# Designing a minibinder against an LPP20-like domain

A surface that mixes greasy side chains with charged ones poses a chemical problem: a binder must cover the former without stranding the latter away from water or an opposite charge. The largely helical site studied here, on a lipoprotein LPP20-like domain-containing protein from Betaproteobacteria, was such a surface, with leucine, methionine and tyrosine lying among arginines. Every structure, and every gain, loss or tie described below, was computed rather than measured.

Target sequence: MRIKRTLVLLVALLACSGTSYAEEGLVSVAGYGAPPQIEGLSGAQRRLMSMRASKLDAYRALAEMVQGFRLAGNSTVAALAVQNDSFRIYVDAYLRGARVVSMNALPEGAYETVLELDMSKLVSESSNQNNFAMRGR

Starting binder sequence: DFDFDEALEEFTEIEVAYMKGISLEEAKKRLKSFVEKIEKEDPEAAIYAKIFKAVGEEFFDDYEELNS

Predicted starting complex, target first:
């Protein structure tokens, strides 16, 4: 697939872009997408696909970061989500509701999407679910 | 292990098929089938399936708006 080659090249060029971590409960991540190397697409179609690719990459990066986020008691979000279906469902819906901070055009028709998520709400929900599960044991 | 890049390739084929002229109804059907396959075969990948579903539906809406 030509899209994968284009994405790899652009990711390598933009690898210096920082990732975020939660300091005050807010987390932001960036994702990157390149236009597809598909003939016959208009400039607008290529731009739409580039924007969509950057958004998917940002959601992937956010999901990876959130799943690895450490909660009180040394558990990660991922570990709690395996143990608690209600929490896993909440995490899935919450990630999809992340706020789009920006979508920026980059050189060669690529795009950057920045997402923001307030981890304090996820931390609060993890405590509620964890407390319920602990009491039920 | 779930392969996000491989899933992205399948997802992109649906988008391209839609832009090349399959109906919106057929595109939504293919997206639904794609999402259901991921969720059924790999429960741990359900979060990514839901992301593809949401972004795919957005793509269809954005493309319709582009052509209006």
């Amino acid at each position: 697939m030509r899209i994968k080659r284009t994405l790899v090249l652009l990711v390598a060029l933009l690898a210096c872009s920082g990732t975020s971590y939660a300091e005050e409960g807010l987390v932001s991540v960036a994702g990157y997408g390149a236009p597809p190397q598909i003939e016959g697409l208009s400039g607008a179609q290529r731009r739409l696909m580039s924007m969509r690719a950057s958004k998917l990459d940002a959601y992937r990066a956010l999901a990876e970061m959130v799943q690895g986020f450490r909660l009180a008691g040394n558990s990660t979000v991922a570990a709690l989500a395996v143990q608690n279906d209600s929490f896993r469902i909440y995490v899935d819906a919450y990630l999809r509701g992340a706020r789009v901070v920006s979508m920026n055009a980059l050189p060669e028709g690529a795009y950057e999407t920045v997402l923001e998520l307030d981890m304090s709400k996820l931390v609060s929900e993890s405590s509620n679910q964890n407390n319920f599960a602990m009491r039920g044991r | 292990d779930f392969d996000f890049d491989e899933a992205l390739e399948e997802f992109t084929e649906i988008e391209v098929a839609y832009m090349k002229g399959i109906s919106l109804e057929e595109a939504k059907k293919r997206l639904k089938s794609f999402v259901e396959k991921i969720e059924k075969e790999d429960p741990e990948a359900a979060i990514y399936a839901k992301i593809f579903k949401a972004v795919g539906e957005e793509f269809f809406d954005d493309y319709e708006e582009l052509n209006s």

The 68-residue binder met the site mainly through helices 1 and 3. Each variant was built on, and compared with, the best design so far, called the reference. Replacements always refer to the binder, and target residues are labelled as such.

1. Our model suggested that L8E enhanced recognition of the target. In helix 1, L8 had only grazed target L56, whereas E8 lay against it and formed a salt bridge with target R52. Glutamate probably suited this spot because its methylenes could cover the leucine while its carboxylate reached the arginine. This variant became the reference.

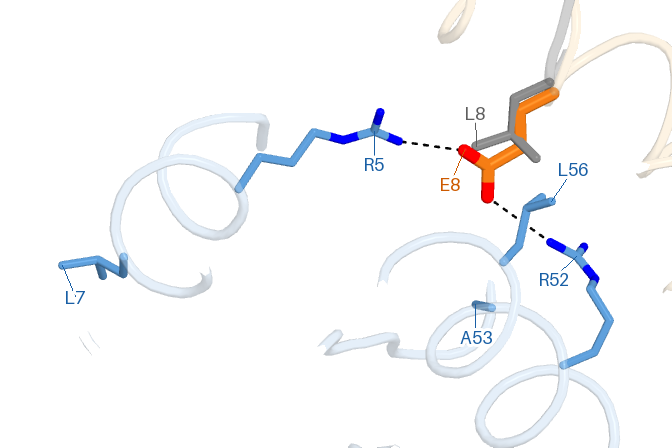
L8E beside target R52, A53 and L56, with the old side chain gray, the new one orange and target residues blue. The close-ups each come from a single predicted structure, whose polar contacts are dashed; some don't hold up in repeat predictions, and the text doesn't count them.

2. Under T12Q, the predicted affinity did not appreciably move. T12, in helix 1, had hydrogen-bonded to target R52, while the longer glutamine rested on target M49 instead. One contact apparently compensated for the other, and T12 was retained.

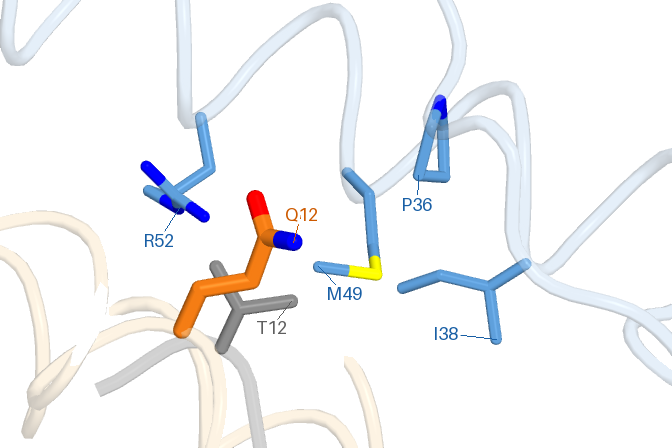
T12Q with target M49 and R52.

3. The binder bearing K50E/E58A was predicted to stick about as well as the reference. In helix 3, K50 had paired with target D92; E50 brought a like charge near that aspartate but bridged to target R96. A58 gave up the salt bridge from E58 to target K55. Gains and losses may have cancelled, and neither replacement was kept.

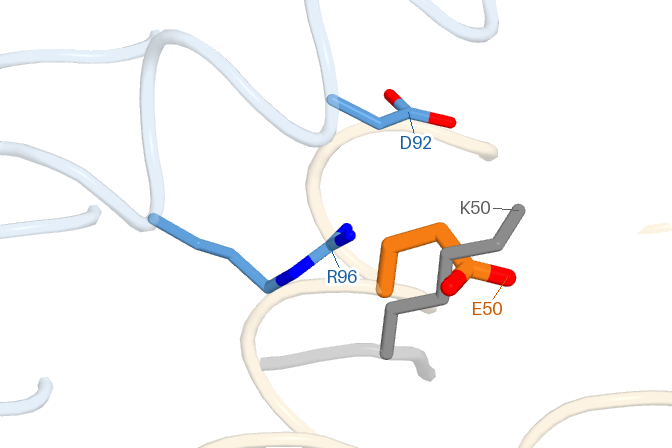
K50E with target D92 and R96.

4. In our model, E15M hindered recognition of the target. Methionine settled on target M49, but the salt bridge from E15 to target R52 disappeared, along with the polar bonds that binder E8 and T12 made to the same arginine. E15 thus seemed to organize a network along helix 1, which a nonpolar side chain could not sustain.

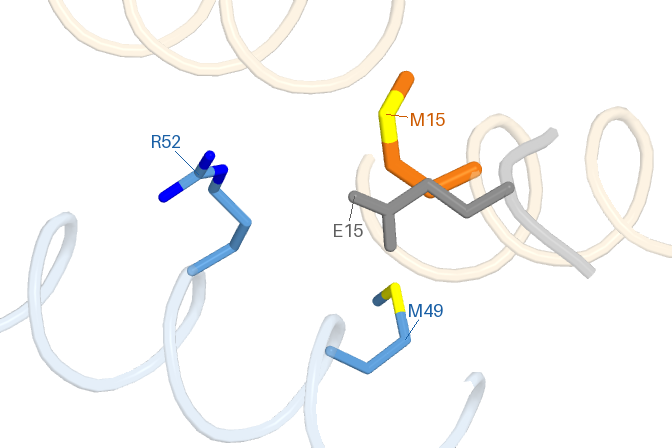
E15M with target M49 and R52.

5. Under V55W, the predicted affinity fell sharply. V55, in helix 3, had nestled against target R52 and L56; with tryptophan there, the binder could not be placed reliably at all. The bulky indole most likely did not fit, although no trustworthy structure was available to show a clash.

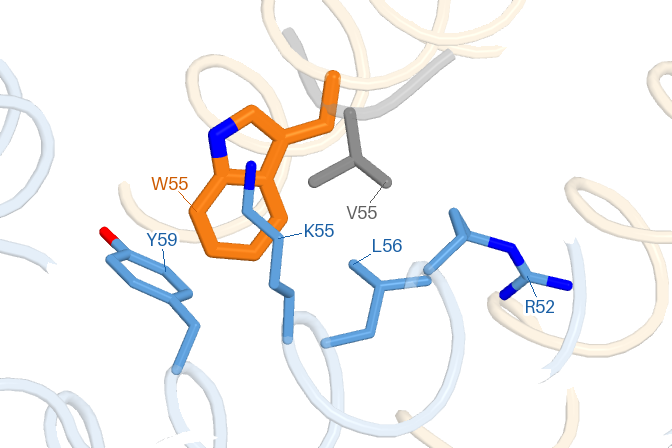
V55W with target R52, K55, L56 and Y59.

6. The binder bearing D5E/F52Y was expected to stick less well than the reference. Lengthening D5 in helix 1 cost its salt bridge to target R60. Y52, in helix 3, still met target L56 as phenylalanine had, but binder F4 and E8 lost touch with that leucine. Either the longer acid or the added hydroxyl could have been responsible.

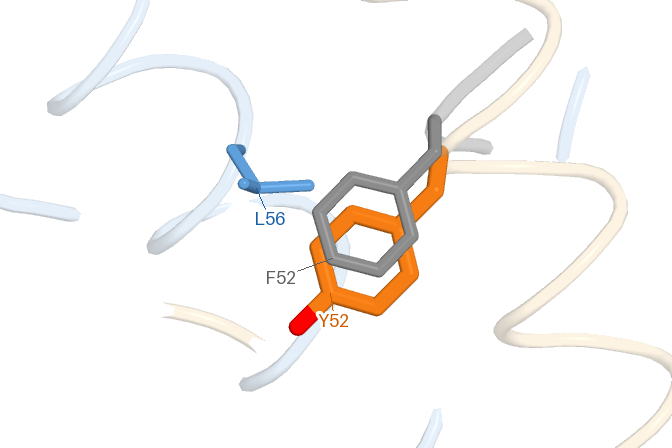
F52Y with target L56.

7. Our model suggested that Y48V/I51Y weakened recognition of the target. In helix 3, Y48 had leaned on target A63, whereas valine found no lasting partner. Y51 kept the contact of isoleucine with target Y59 and also reached target L95, hydrogen-bonding to its backbone. That new bond did not rescue the pair, and the loss could not be assigned to either replacement alone.

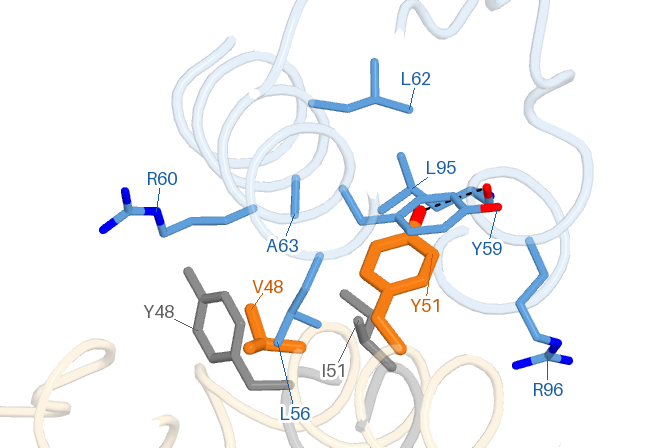
Y48V/I51Y with target Y59, A63 and L95.

8. Under D5L/E8V, the modelled affinity moved downward. L5 made no stable contact, and V8 touched target L7 instead of target L56. The salt bridges from D5 to target R60 and from E8 to target R52 both vanished, suggesting that this stretch of helix 1 was better served by acids than by hydrocarbons.

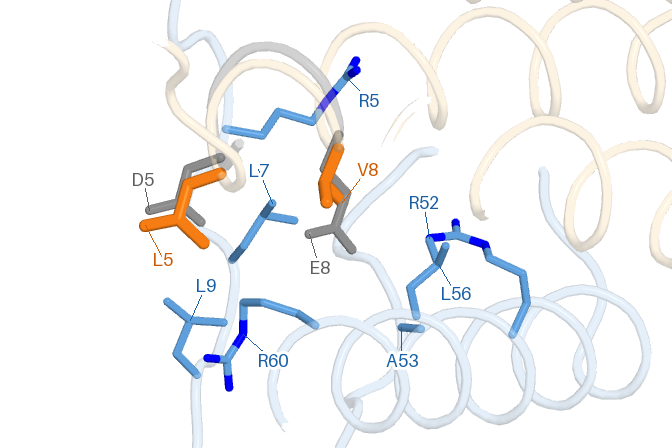
D5L/E8V with target L7, R52, L56 and R60.

9. The binder bearing F11L/K50I was predicted to stick better than the reference. L11, in helix 1, stayed against target R52 but gave up the contact of phenylalanine with target L56. I50 lay against target D92 without the former salt bridge. Binder T12 and E15 gained contact with target M49, and binder I47 shifted from target L95 to A63. A better overall seating may explain the gain, though neither replacement was tested alone. Both were carried into the new reference.

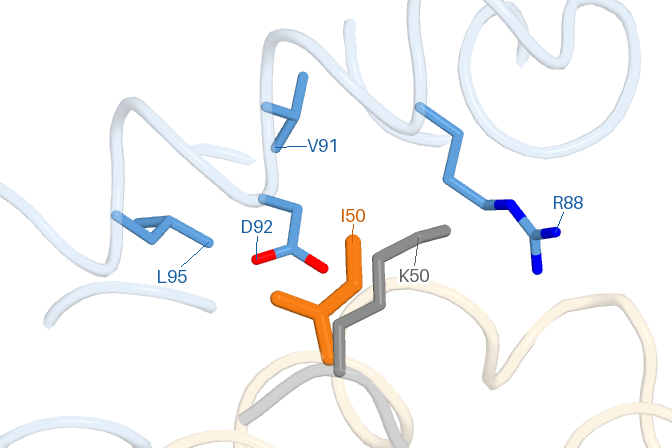
K50I with target R88, V91, D92 and L95, the old binder being superimposed on the new pose.

10. Our model suggested that L66I left recognition essentially unaffected. Near the end of helix 3, L66 had rested on target A44, while isoleucine only brushed target A44 and L48. This peripheral position seemed to tolerate looser packing, and L66 stayed.

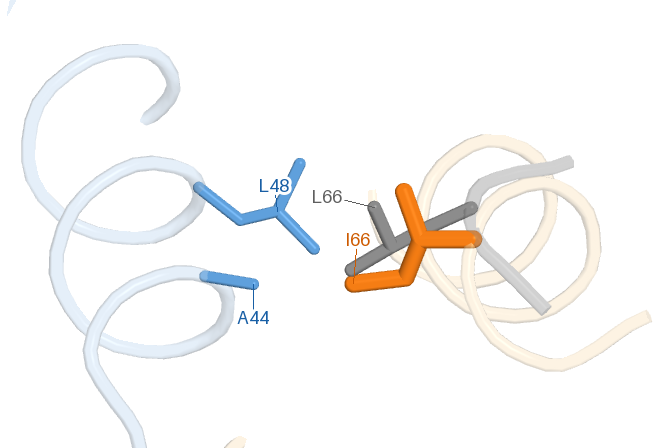
L66I with target A44 and L48.

11. Under F4M/E15D, the computed affinity declined. M4 still met target L56 and R60, as F4 had. D15 kept its salt bridge to target R52 and its contact with target M49, but no longer lay along the arginine. With so much preserved, the contacts explained little, although the loss of a ring or the shorter acid could have mattered.

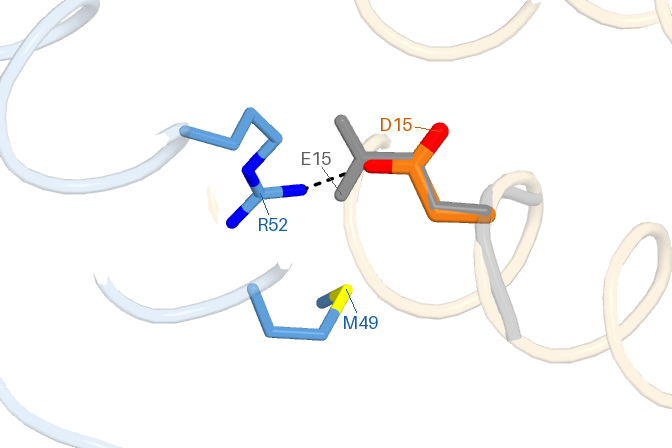
E15D with target M49 and R52.

12. The binder bearing F4V was expected to hold the target less well than the reference. Near the start of helix 1, phenylalanine had spanned target L56 and R60, whereas valine reached only the arginine. This single replacement suggested that the broad ring was valuable for covering the leucine.

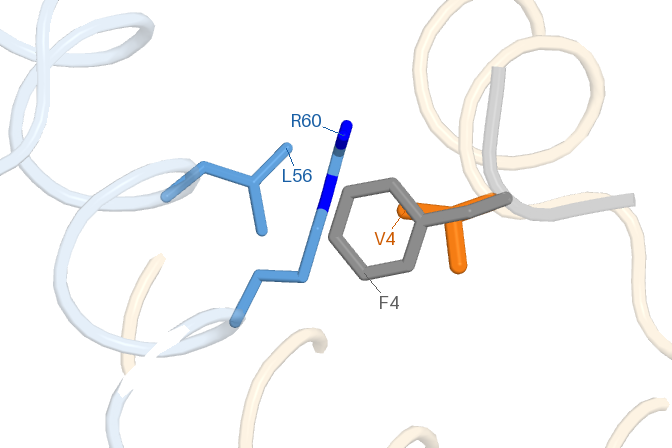
F4V with target L56 and R60.

13. Our model indicated that A46V improved recognition of the target. A46, in helix 3, had made only glancing contact with target V82 and R88. Valine sat against both and also reached target A78 and A81, so its extra methyl groups probably filled vacant space on a mostly nonpolar patch. This variant became the reference.

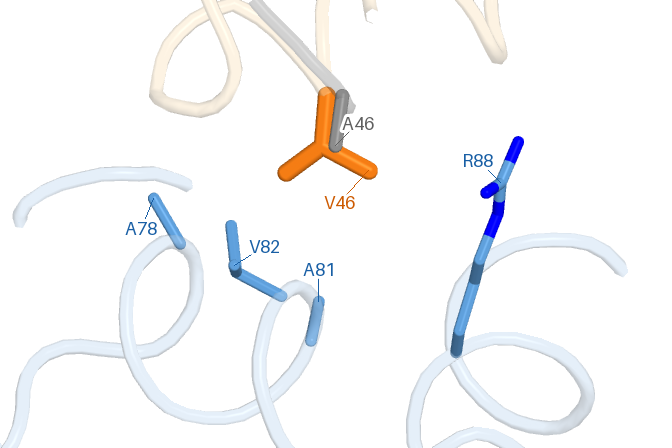
A46V with target A78, A81, V82 and R88.

14. Under K53R, the predicted affinity held about steady. K53, in helix 3, already lay near the like charge of target R96, and arginine approached target R88 as well. Swapping one cation for another presumably left the mismatch unresolved, and K53 remained.

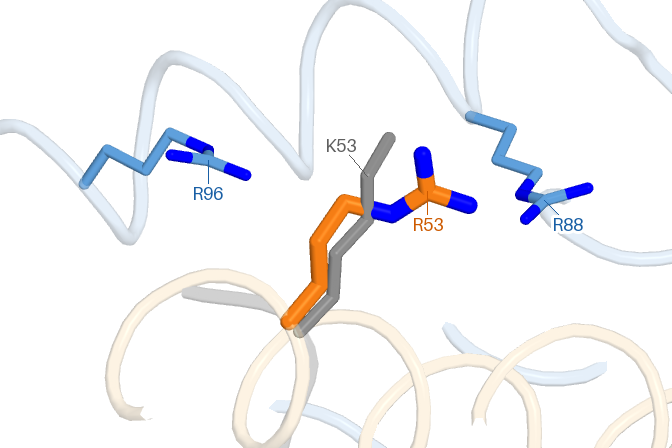
K53R with target R88 and R96.

15. The binder bearing Y48F was predicted to stick about as well as the reference. Y48 by now lay against target A63, E64 and Q67 and hydrogen-bonded to the latter two. Phenylalanine preserved the packing without those bonds, implying that they added little, perhaps because water could satisfy the same groups. It was not adopted.

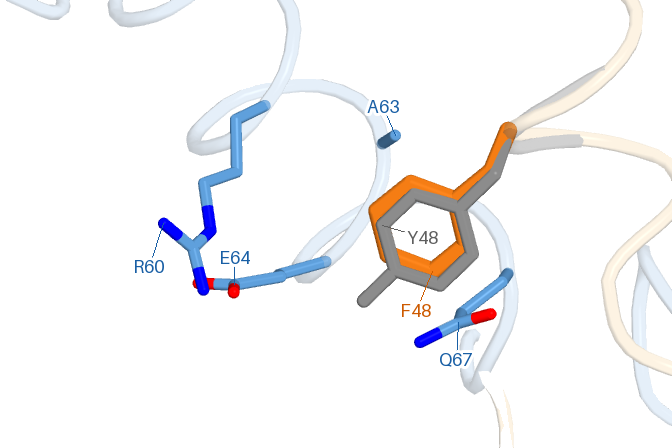
Y48F with target A63, E64 and Q67.

16. In our model, D62E had no clear effect on recognition. D62, in helix 3, had touched target L48, whereas the longer glutamate formed a salt bridge with target K55. Binder E58 already paired with that lysine, which may have limited the value of another acid. D62 was retained.

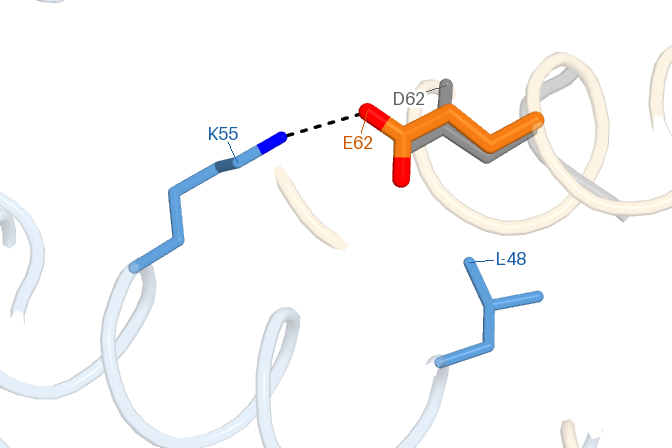
D62E with target L48 and K55.

17. Under Y48H, the modelled affinity was essentially unchanged. Histidine kept a hydrogen bond to target Q67 but lost the broader packing of tyrosine, while binder I51 gained contact with target L56. The large ring therefore seemed dispensable, though the reference stayed as it was.

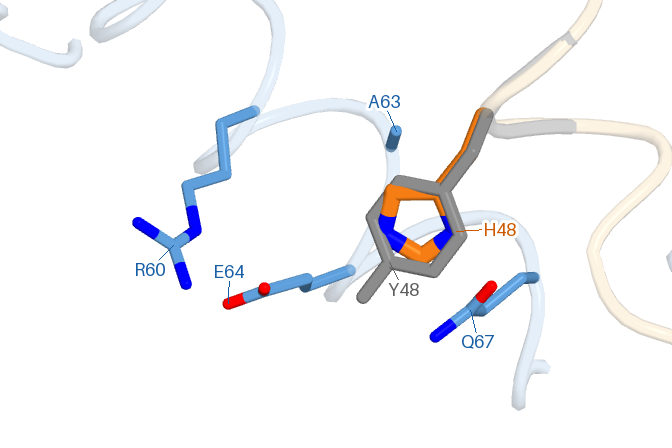
Y48H with target A63, E64 and Q67.

18. The binder bearing Y48L was expected to stick roughly as well as the reference. Leucine left target A63, E64 and Q67 for target R60, and binder D5 lost its salt bridge to that arginine. Apparently neither an aromatic residue at position 48 nor that bridge was essential. Y48 was kept.

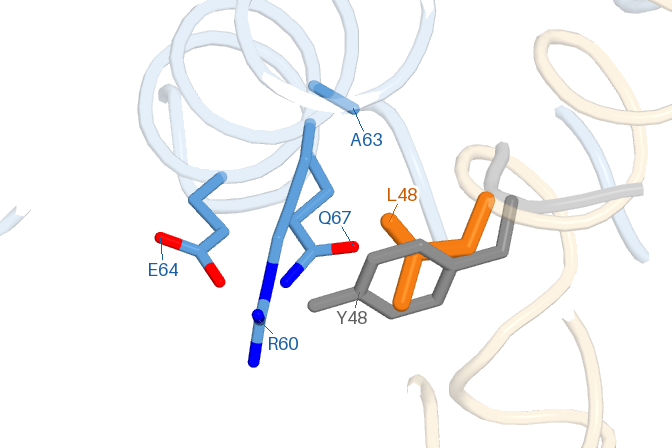
Y48L with target R60, A63, E64 and Q67.

19. Our model suggested that E39I/V46I made little difference to recognition. In helix 2, E39 had formed a salt bridge with target R88, while I39 found no steady partner. I46 covered target A78, A81, V82 and R88 just as valine had. Either both replacements mattered little or they offset each other, and neither was kept.

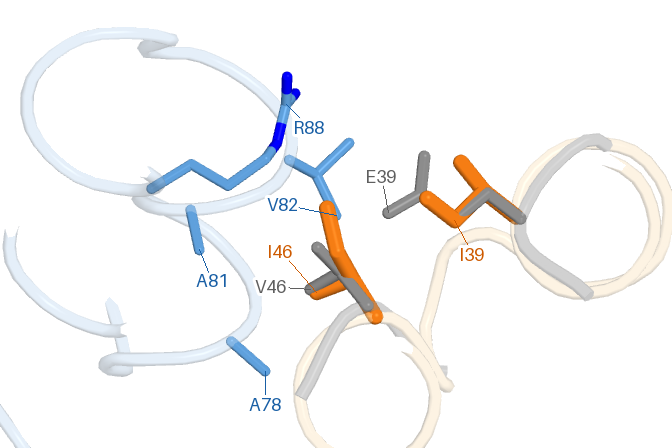
E39I/V46I with target A78, A81, V82 and R88.

The best design overall was variant 13, which carried L8E/F11L/A46V/K50I. It was predicted to bind far better than the starting design, and its interface was modelled with confidence.

Final binder sequence: DFDFDEAEEELTEIEVAYMKGISLEEAKKRLKSFVEKIEKEDPEAVIYAIIFKAVGEEFFDDYEELNS

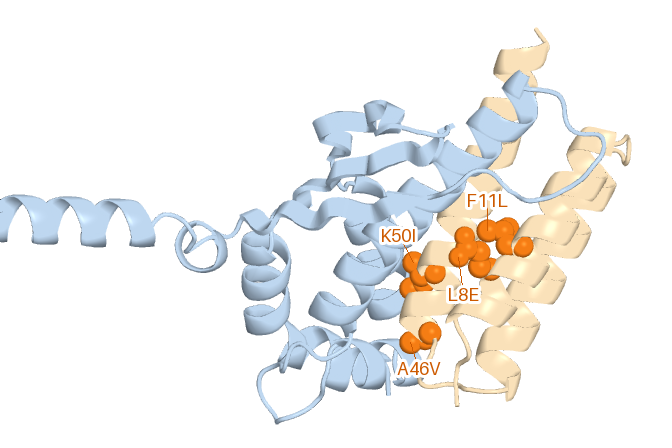
The whole final complex, with the target pale blue, the binder pale orange and side chains that differ from the start shown as orange spheres.

Along helix 1, the predictions favored glutamates at binder positions 8 and 15 to engage target R52, and phenylalanine at position 4 to cover target L56 and R60. Along helix 3, they favored a compact valine at position 55 against target R52, L56 and Y59, and a branched nonpolar residue at position 46 on the patch around target V82. L11 and I50 were favored as a pair. Binder M19, I47, F59 and Y63 also contributed contacts but were never varied.

Position 48 accepted tyrosine, phenylalanine, histidine or leucine, and positions 12, 53, 62 and 66 each tolerated the replacement tried, so an extra polar bond was no guarantee of a predicted gain. The predictions argued against stripping the acids from around target R52, shrinking binder F4 and, most strongly, putting a side chain as bulky as tryptophan at binder position 55.